The target, an NPCBM/NEW2 domain-containing protein from Kitasatospora: MDDLQPVDNHRGKYDRGPQSVNGTLYPTVLSSTCATSTWQLDRQYTRLTVSYGLADSSSSGKTVQMYIELDGTRKLERDVAVGSTTPVDLDVRGVFRITLASNYCYAFGLNNVGAWIDPVVIKAP

The starting binder, a 115-residue nanobody: QVQLQESGGGLVQAGGSLRLSCAVSGITVSIANMYWYRQAPGKQRELVAIILTSGLTEYADSAKGRFTISRDNTKNTVYLQMDNLKPEDTAVYYCNAERSASEYWGQGTQVTVSS

Predicted complex (target, then binder):
């Protein structure tokens, strides 16, 4: 996914770059306080691998709603707190579009940052 | 064909209570993030309360401790209980539903708090 640009951004957009999550600095992270972005896969891939968490700058008392949708169908949804990373491995065969969301858009003065760590799509043979 | 209809607004004395309702059709409220906003004359619309799909709630500082958002999935309705109302709470209150990249708004209900 590092070579792909989103075809749609709603509310905000992801920053690409290093982020510290649960005490580890990762070089390749999509991060945002508020973004719902969609990438076009055009049925060219078989797997998505990514880990998720909150950037360590985030407040410990709050969560971020993070989700993944494949062609409009929600496959994962979590209220994510600082202090963990969780791996995800999804079948994306036949998938046209993928949506990644980090929903802390209305945080009432707090800055919690959702992090999609090392997002990779595996090209079909 | 998603529709949100607010009700329950009106005139109330300072210190009083109102319960706003947002009746929703066309989507199930439990799959959407539901919001209450308000807008006073000459001011920007501001977020007051959130109830997420998980049932998790958050409030603006101006509402915390006085307002409670809730939802009744059997009636497909979201509520805002407003207690200890102040003249500063006078505004049009709007219900908002968010699912993925889609947002839906109601028409608003007027709340007027007299001193």

The target site combines strands bearing Q65, E69, R74, E77 and D79 with loops bearing H10, R11, K62, T63, Y106 and F108. Numbering is sequential along each chain, without an antibody scheme. Structures and outcomes are both computed, so no laboratory measurement stands behind any answer. Each variant is made from and compared with the template, the best design so far.

## T53S and L56R

How would you describe the impact of T53S and L56R on binding? Negative, according to the prediction. In CDR2, serine keeps the threonine's hydrogen bonds to target Q65 and E77, while arginine trades the leucine's packing against target D79 for packing and hydrogen bonding with T63. Binder S100 also loses its bond to target R74. Neither replacement can be blamed alone.

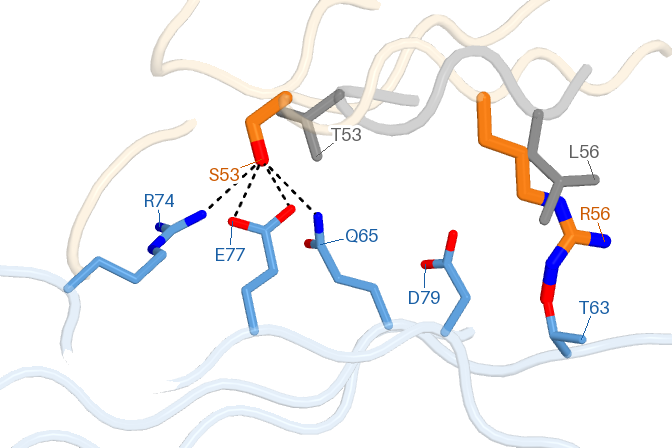
T53S and L56R with target T63, Q65, E77 and D79, with old side chains gray, new ones orange and target residues blue. In every panel, a dashed line is a polar contact in that particular model; only those that persist from model to model count as bonds in the text.

## N33Q and E103Q

Do N33Q and E103Q reduce binding to the target? Yes, predicted binding falls sharply. In the template, N33 in CDR1 hydrogen-bonds to target Q65, and E103 in CDR3 forms a salt bridge with target R11. The variant cannot be placed reliably on the target. The longer amide, the lost charge or both could be responsible.

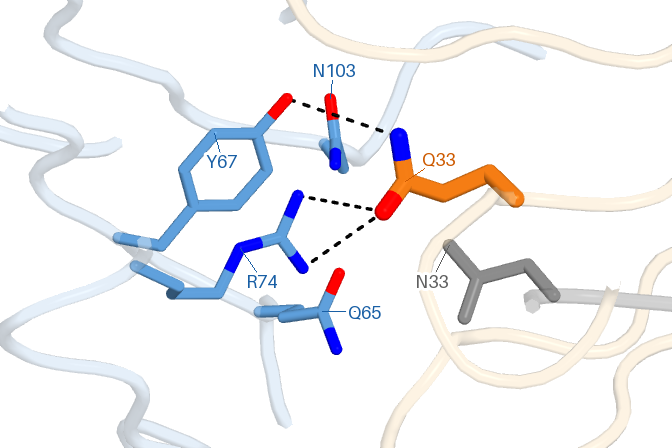
N33Q with target Q65, Y67, R74 and N103.

## A101P

True or false: A101P makes the nanobody a weaker binder? True, it is predicted to be weaker. Proline rests against target H10 as alanine does, but its CDR3 neighbor S100 loses its hydrogen bonds to target E69 and R74. Proline's rigid backbone may keep the loop from presenting that serine.

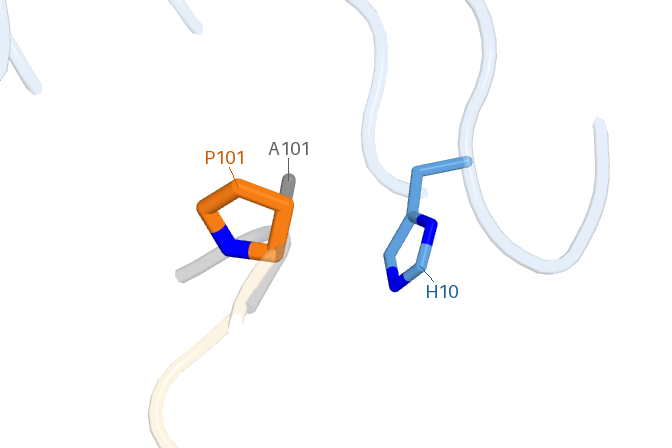
A101P with target H10.

## E98I

What impact does E98I have on binding? A strongly negative one is predicted. This CDR3 glutamate lies against target R11 and forms a salt bridge with it, whereas the isoleucine variant has no dependable binding arrangement. A branched, nonpolar side chain is probably a poor partner for the charged arginine.

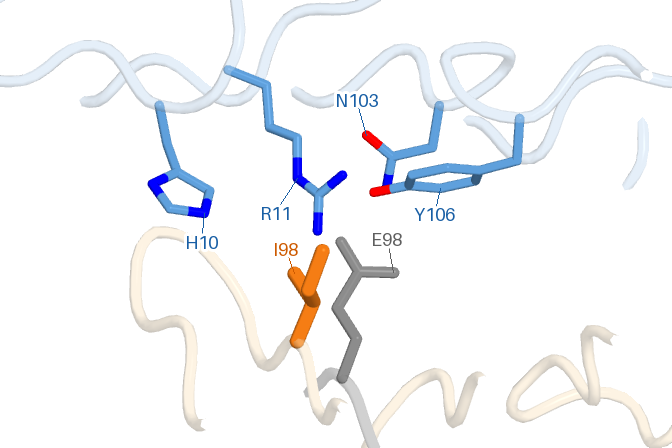
E98I with target H10, R11, N103 and Y106.

## N33T

Does N33T reduce binding? Yes, modelled binding drops greatly. The binder's asparagine hydrogen-bonds to target Q65, and with threonine the nanobody's placement becomes uncertain. Threonine is also polar, but shorter and branched, which suggests that this position depends on asparagine's particular reach and shape.

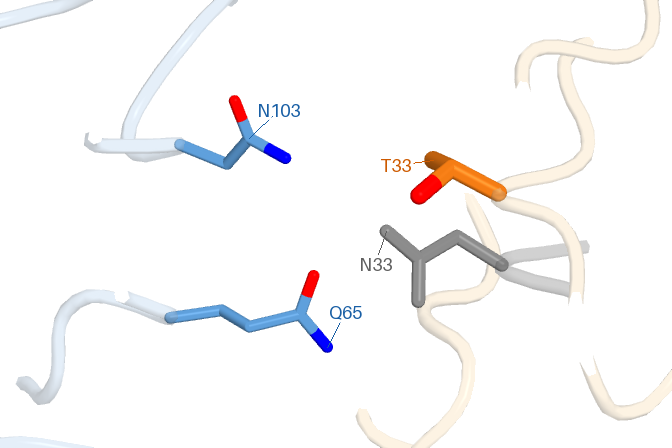
N33T with target Q65 and N103.

## Y35M and A101L

True or false: Y35M with A101L weakens binding? False, predicted binding is stronger. In CDR3, leucine keeps the alanine's contact with target H10 and also reaches T36. In CDR1, tyrosine leans on target Y106, whereas methionine finds no steady partner. Binder I50 also loses contact with target F108. The leucine's added packing may outweigh these losses, though this variant cannot separate the two effects. Both replacements enter the template.

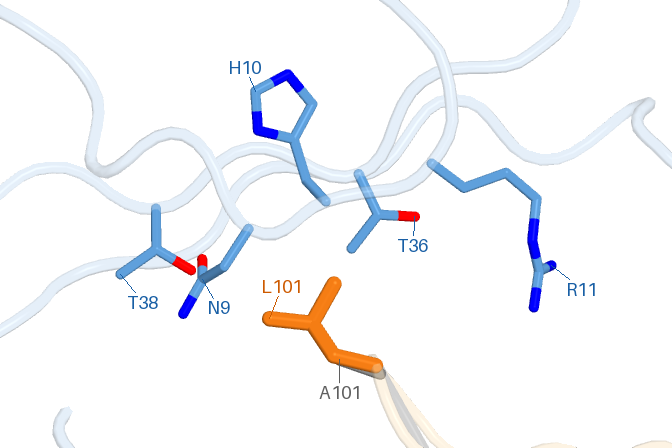
A101L with target H10, R11 and T36.

## L52R

How does L52R affect binding? Positively, by the prediction. This CDR2 leucine sits against target Y106. Arginine instead forms a salt bridge with target D79 and hydrogen-bonds to both the side chain and backbone of T63. Its long reach and charged tip appear well suited to this polar, acidic patch. Binder E98 also gains contact with target Y106, and L52R is carried forward.

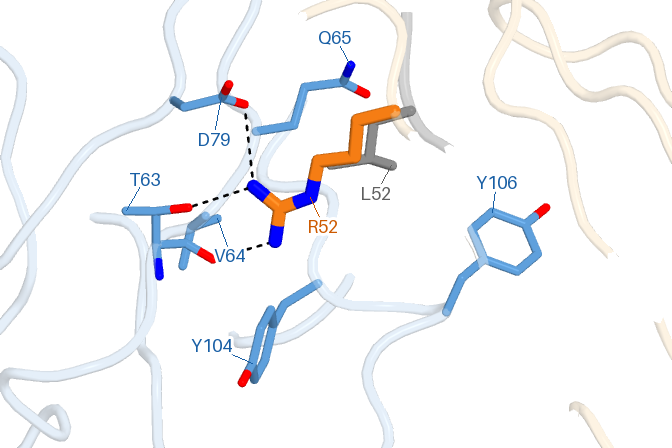
L52R with target T63, Q65, D79 and Y106.

## S100K

Does S100K reduce binding to the target? Yes, the computed loss is large. The CDR3 serine hydrogen-bonds to target E69 and R74, while lysine bonds to the backbone of target G72 instead. Binder M35, L47 and I50 all leave target Y106, and binder N33 and M35 meet target Y104. A long, positive side chain near target R74 may push the interface out of register.

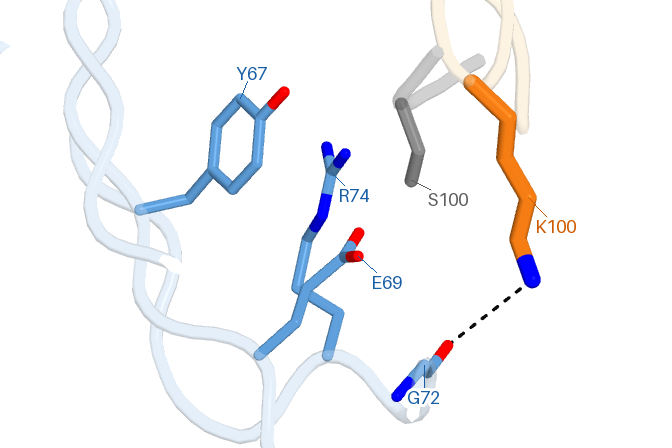
S100K with target E69, G72 and R74.

## R99K and E103V

True or false: R99K with E103V makes a weaker binder? True, it is predicted to be far weaker. In the template, binder R99 lies against target R74 despite their like charges and forms a salt bridge with target E77. Binder E103 now hydrogen-bonds to target Y106. Lysine keeps the charge but lacks arginine's flat tip, and valine's side chain cannot hydrogen-bond. No reliable complex emerges, and either replacement could be the cause.

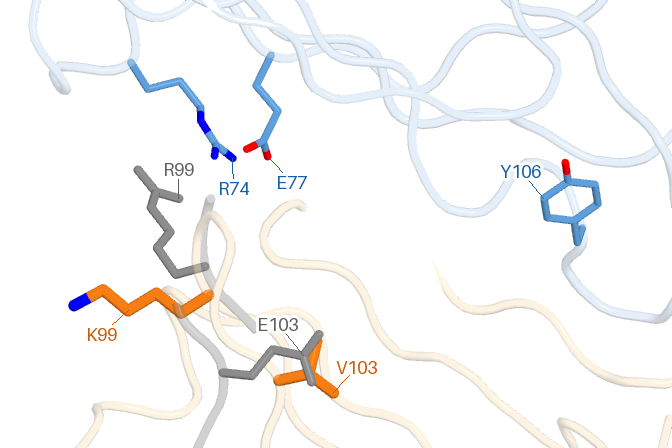
R99K and E103V with target R74, E77 and Y106.

## M35F

How would you describe the impact of M35F? Negligible, as modelled. In the current template binder M35 does touch target Y106, and phenylalanine does the same. Binder I50 gains contact with target F108, and binder E98 a hydrogen bond to target N103, without clear benefit. Either hydrophobic side chain seems adequate, and methionine stays.

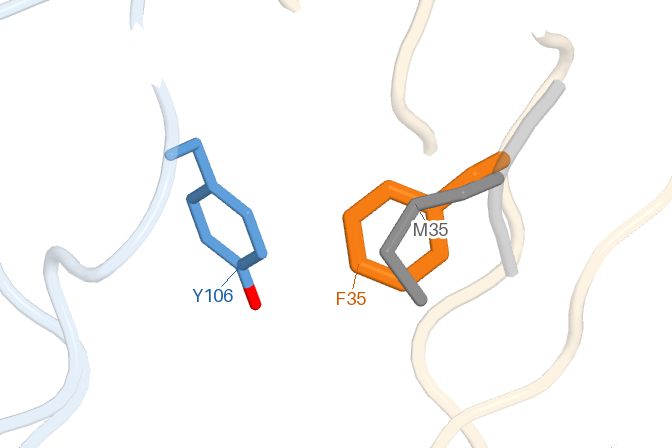
M35F with target Y106.

## L101S

Does L101S reduce binding? No, predicted binding holds. Leucine nestles against target H10 and T36, while serine keeps the H10 contact and hydrogen-bonds to target R11 and T36. Binder E98 also gains a bond to target N103. Polar contacts may make up for the lost bulk, but the template keeps leucine.

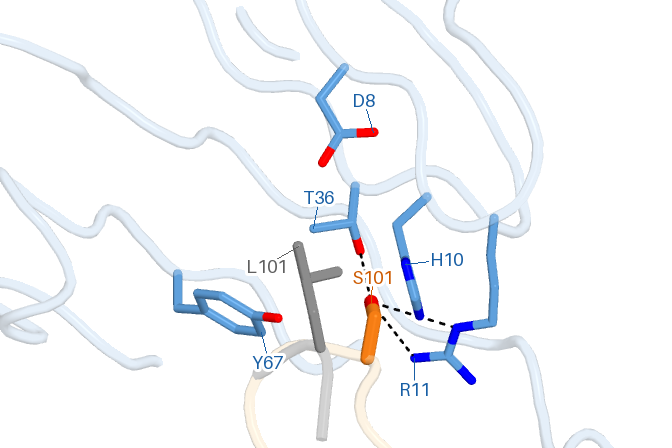
L101S with target H10, R11 and T36.

## L101M

True or false: L101M weakens the binder? False; its computed binding barely shifts. Methionine keeps the leucine's contact with target H10 but misses T36. A new hydrogen bond from binder E98 to target N103 and a salt bridge from binder E103 to target R11 may compensate. The template is unchanged.

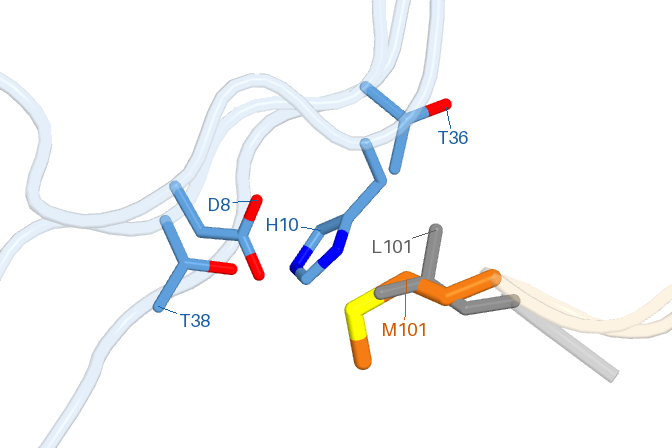
L101M with target D8, H10, T36 and T38.

## E103L

What is the effect of E103L on binding? Strongly negative, in the prediction. The binder's glutamate hydrogen-bonds to target Y106, while leucine makes no lasting contact. As with S100K, binder M35, L47 and I50 lose target Y106, and binder N33 and M35 pick up target Y104. The glutamate may help hold Y106 against the binder's hydrophobic face.

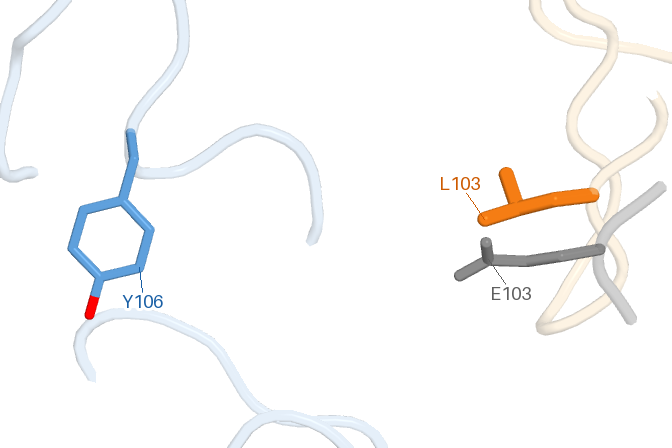
E103L with target Y106.

## R52S

Does R52S reduce binding? Yes, it is expected to reduce it greatly. The arginine's salt bridge with target D79 and hydrogen bonds to T63 disappear, and serine only grazes target Q65. Binder R99 also stops resting against target R74. Serine is probably too short to span the gap, and it offers no charge to the aspartate.

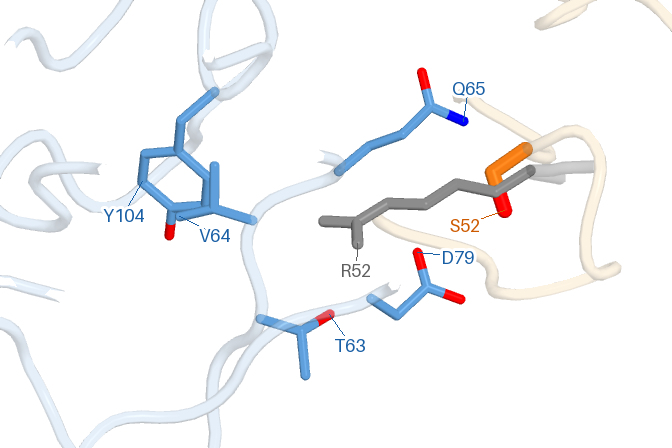
R52S with target T63, Q65 and D79.

## E58Y

True or false: E58Y makes the nanobody a weaker binder? False, it becomes a stronger one in the prediction. This CDR2 glutamate forms a salt bridge with target K62 and touches F108. Tyrosine lies against both and hydrogen-bonds to the side chain and backbone of target T63. Binder R52 gains packing with target Q65, as does binder L101 with target R11. A ring tipped with a hydroxyl seems to more than repay the lost salt bridge, and E58Y joins the template.

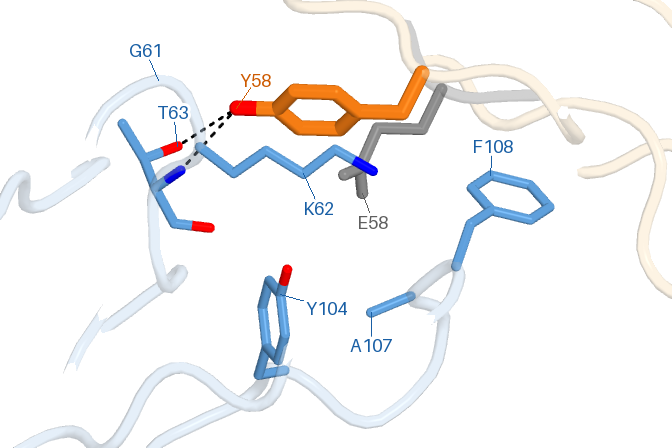
E58Y with target K62, T63 and F108.

## Y58K and E98D

How do Y58K and E98D affect binding? Very negatively, as computed, with no trustworthy placement on the target. Lysine removes the ring and hydroxyl that engage target K62, T63 and F108, and could repel K62. Aspartate keeps the glutamate's charge but may fall short of target R11 and Y106. Their separate effects are unknown.

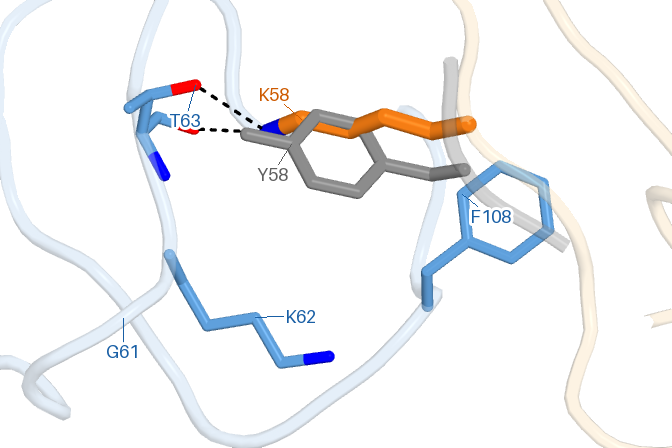
Y58K with target G61, K62, T63 and F108.

## I50F

Does I50F reduce binding to the target? Yes, predicted binding falls steeply. This CDR2 isoleucine touches target Y106, and phenylalanine reaches both Y106 and F108. However, binder Y58 loses its hydrogen bonds to target T63, and binder L101 its contact with target R11. The larger ring may crowd the interface, costing more than its extra packing earns.

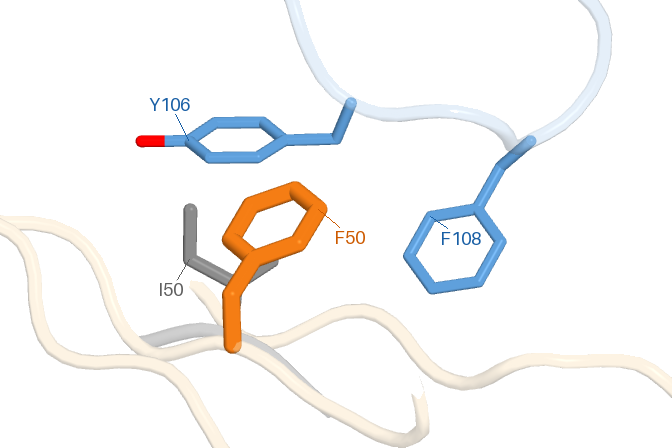
I50F with target Y106 and F108.

## N33D and R52D

True or false: N33D with R52D weakens binding? True, modelled binding is far weaker, and the bound arrangement is uncertain. In the template, binder N33 hydrogen-bonds to target Q65, while binder R52 engages target T63, Q65 and D79. Aspartate removes a hydrogen-bond donor at position 33 and reverses the charge facing D79 at position 52. Either or both could explain the loss.

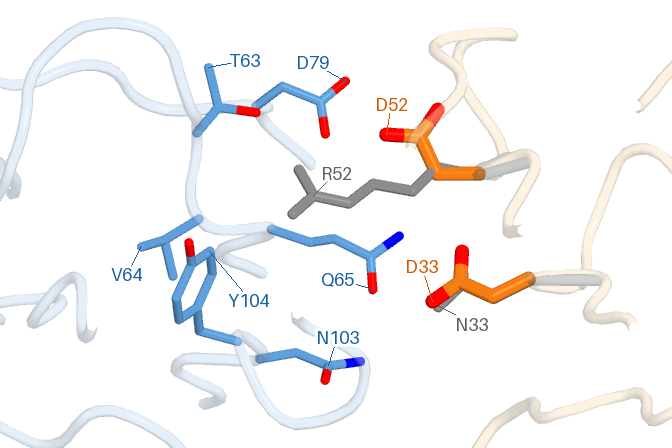
R52D and N33D laid onto the template's pose, with target T63, Q65, D79 and N103.

## What does this target want from a binder?

The best design carries Y35M, L52R, E58Y and A101L, has a confidently modelled interface, and is predicted to bind far better than the starting nanobody: QVQLQESGGGLVQAGGSLRLSCAVSGITVSIANMMWYRQAPGKQRELVAIIRTSGLTYYADSAKGRFTISRDNTKNTVYLQMDNLKPEDTAVYYCNAERSLSEYWGQGTQVTVSS

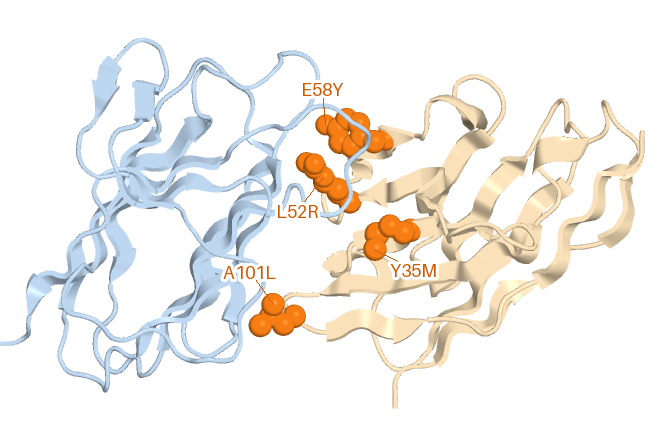
The final complex, target pale blue and binder pale orange, with side chains that differ from the start as orange spheres.

The predictions favor a CDR2 that engages target T63 through two binder residues: arginine at 52, which also pairs with target D79, and tyrosine at 58, which also covers target K62 and F108. Around target Y106 they favor hydrophobic side chains that fit, with methionine or phenylalanine at binder position 35 and isoleucine over phenylalanine at 50.

They also favor keeping the binder's polar anchors: N33 for target Q65, E98 for target R11, the small S100 for target E69 and R74, and E103 for target Y106. A lone replacement at each of these brings a large predicted loss. Binder position 101, beside target H10, is more forgiving, with leucine, serine and methionine faring about equally.

The predictions argue against proline at binder position 101, lysine at 100, threonine at 33, a short side chain at 52, and nonpolar replacements for the glutamates at 98 and 103. They also suggest avoiding added bulk that wins packing at the expense of neighboring hydrogen bonds.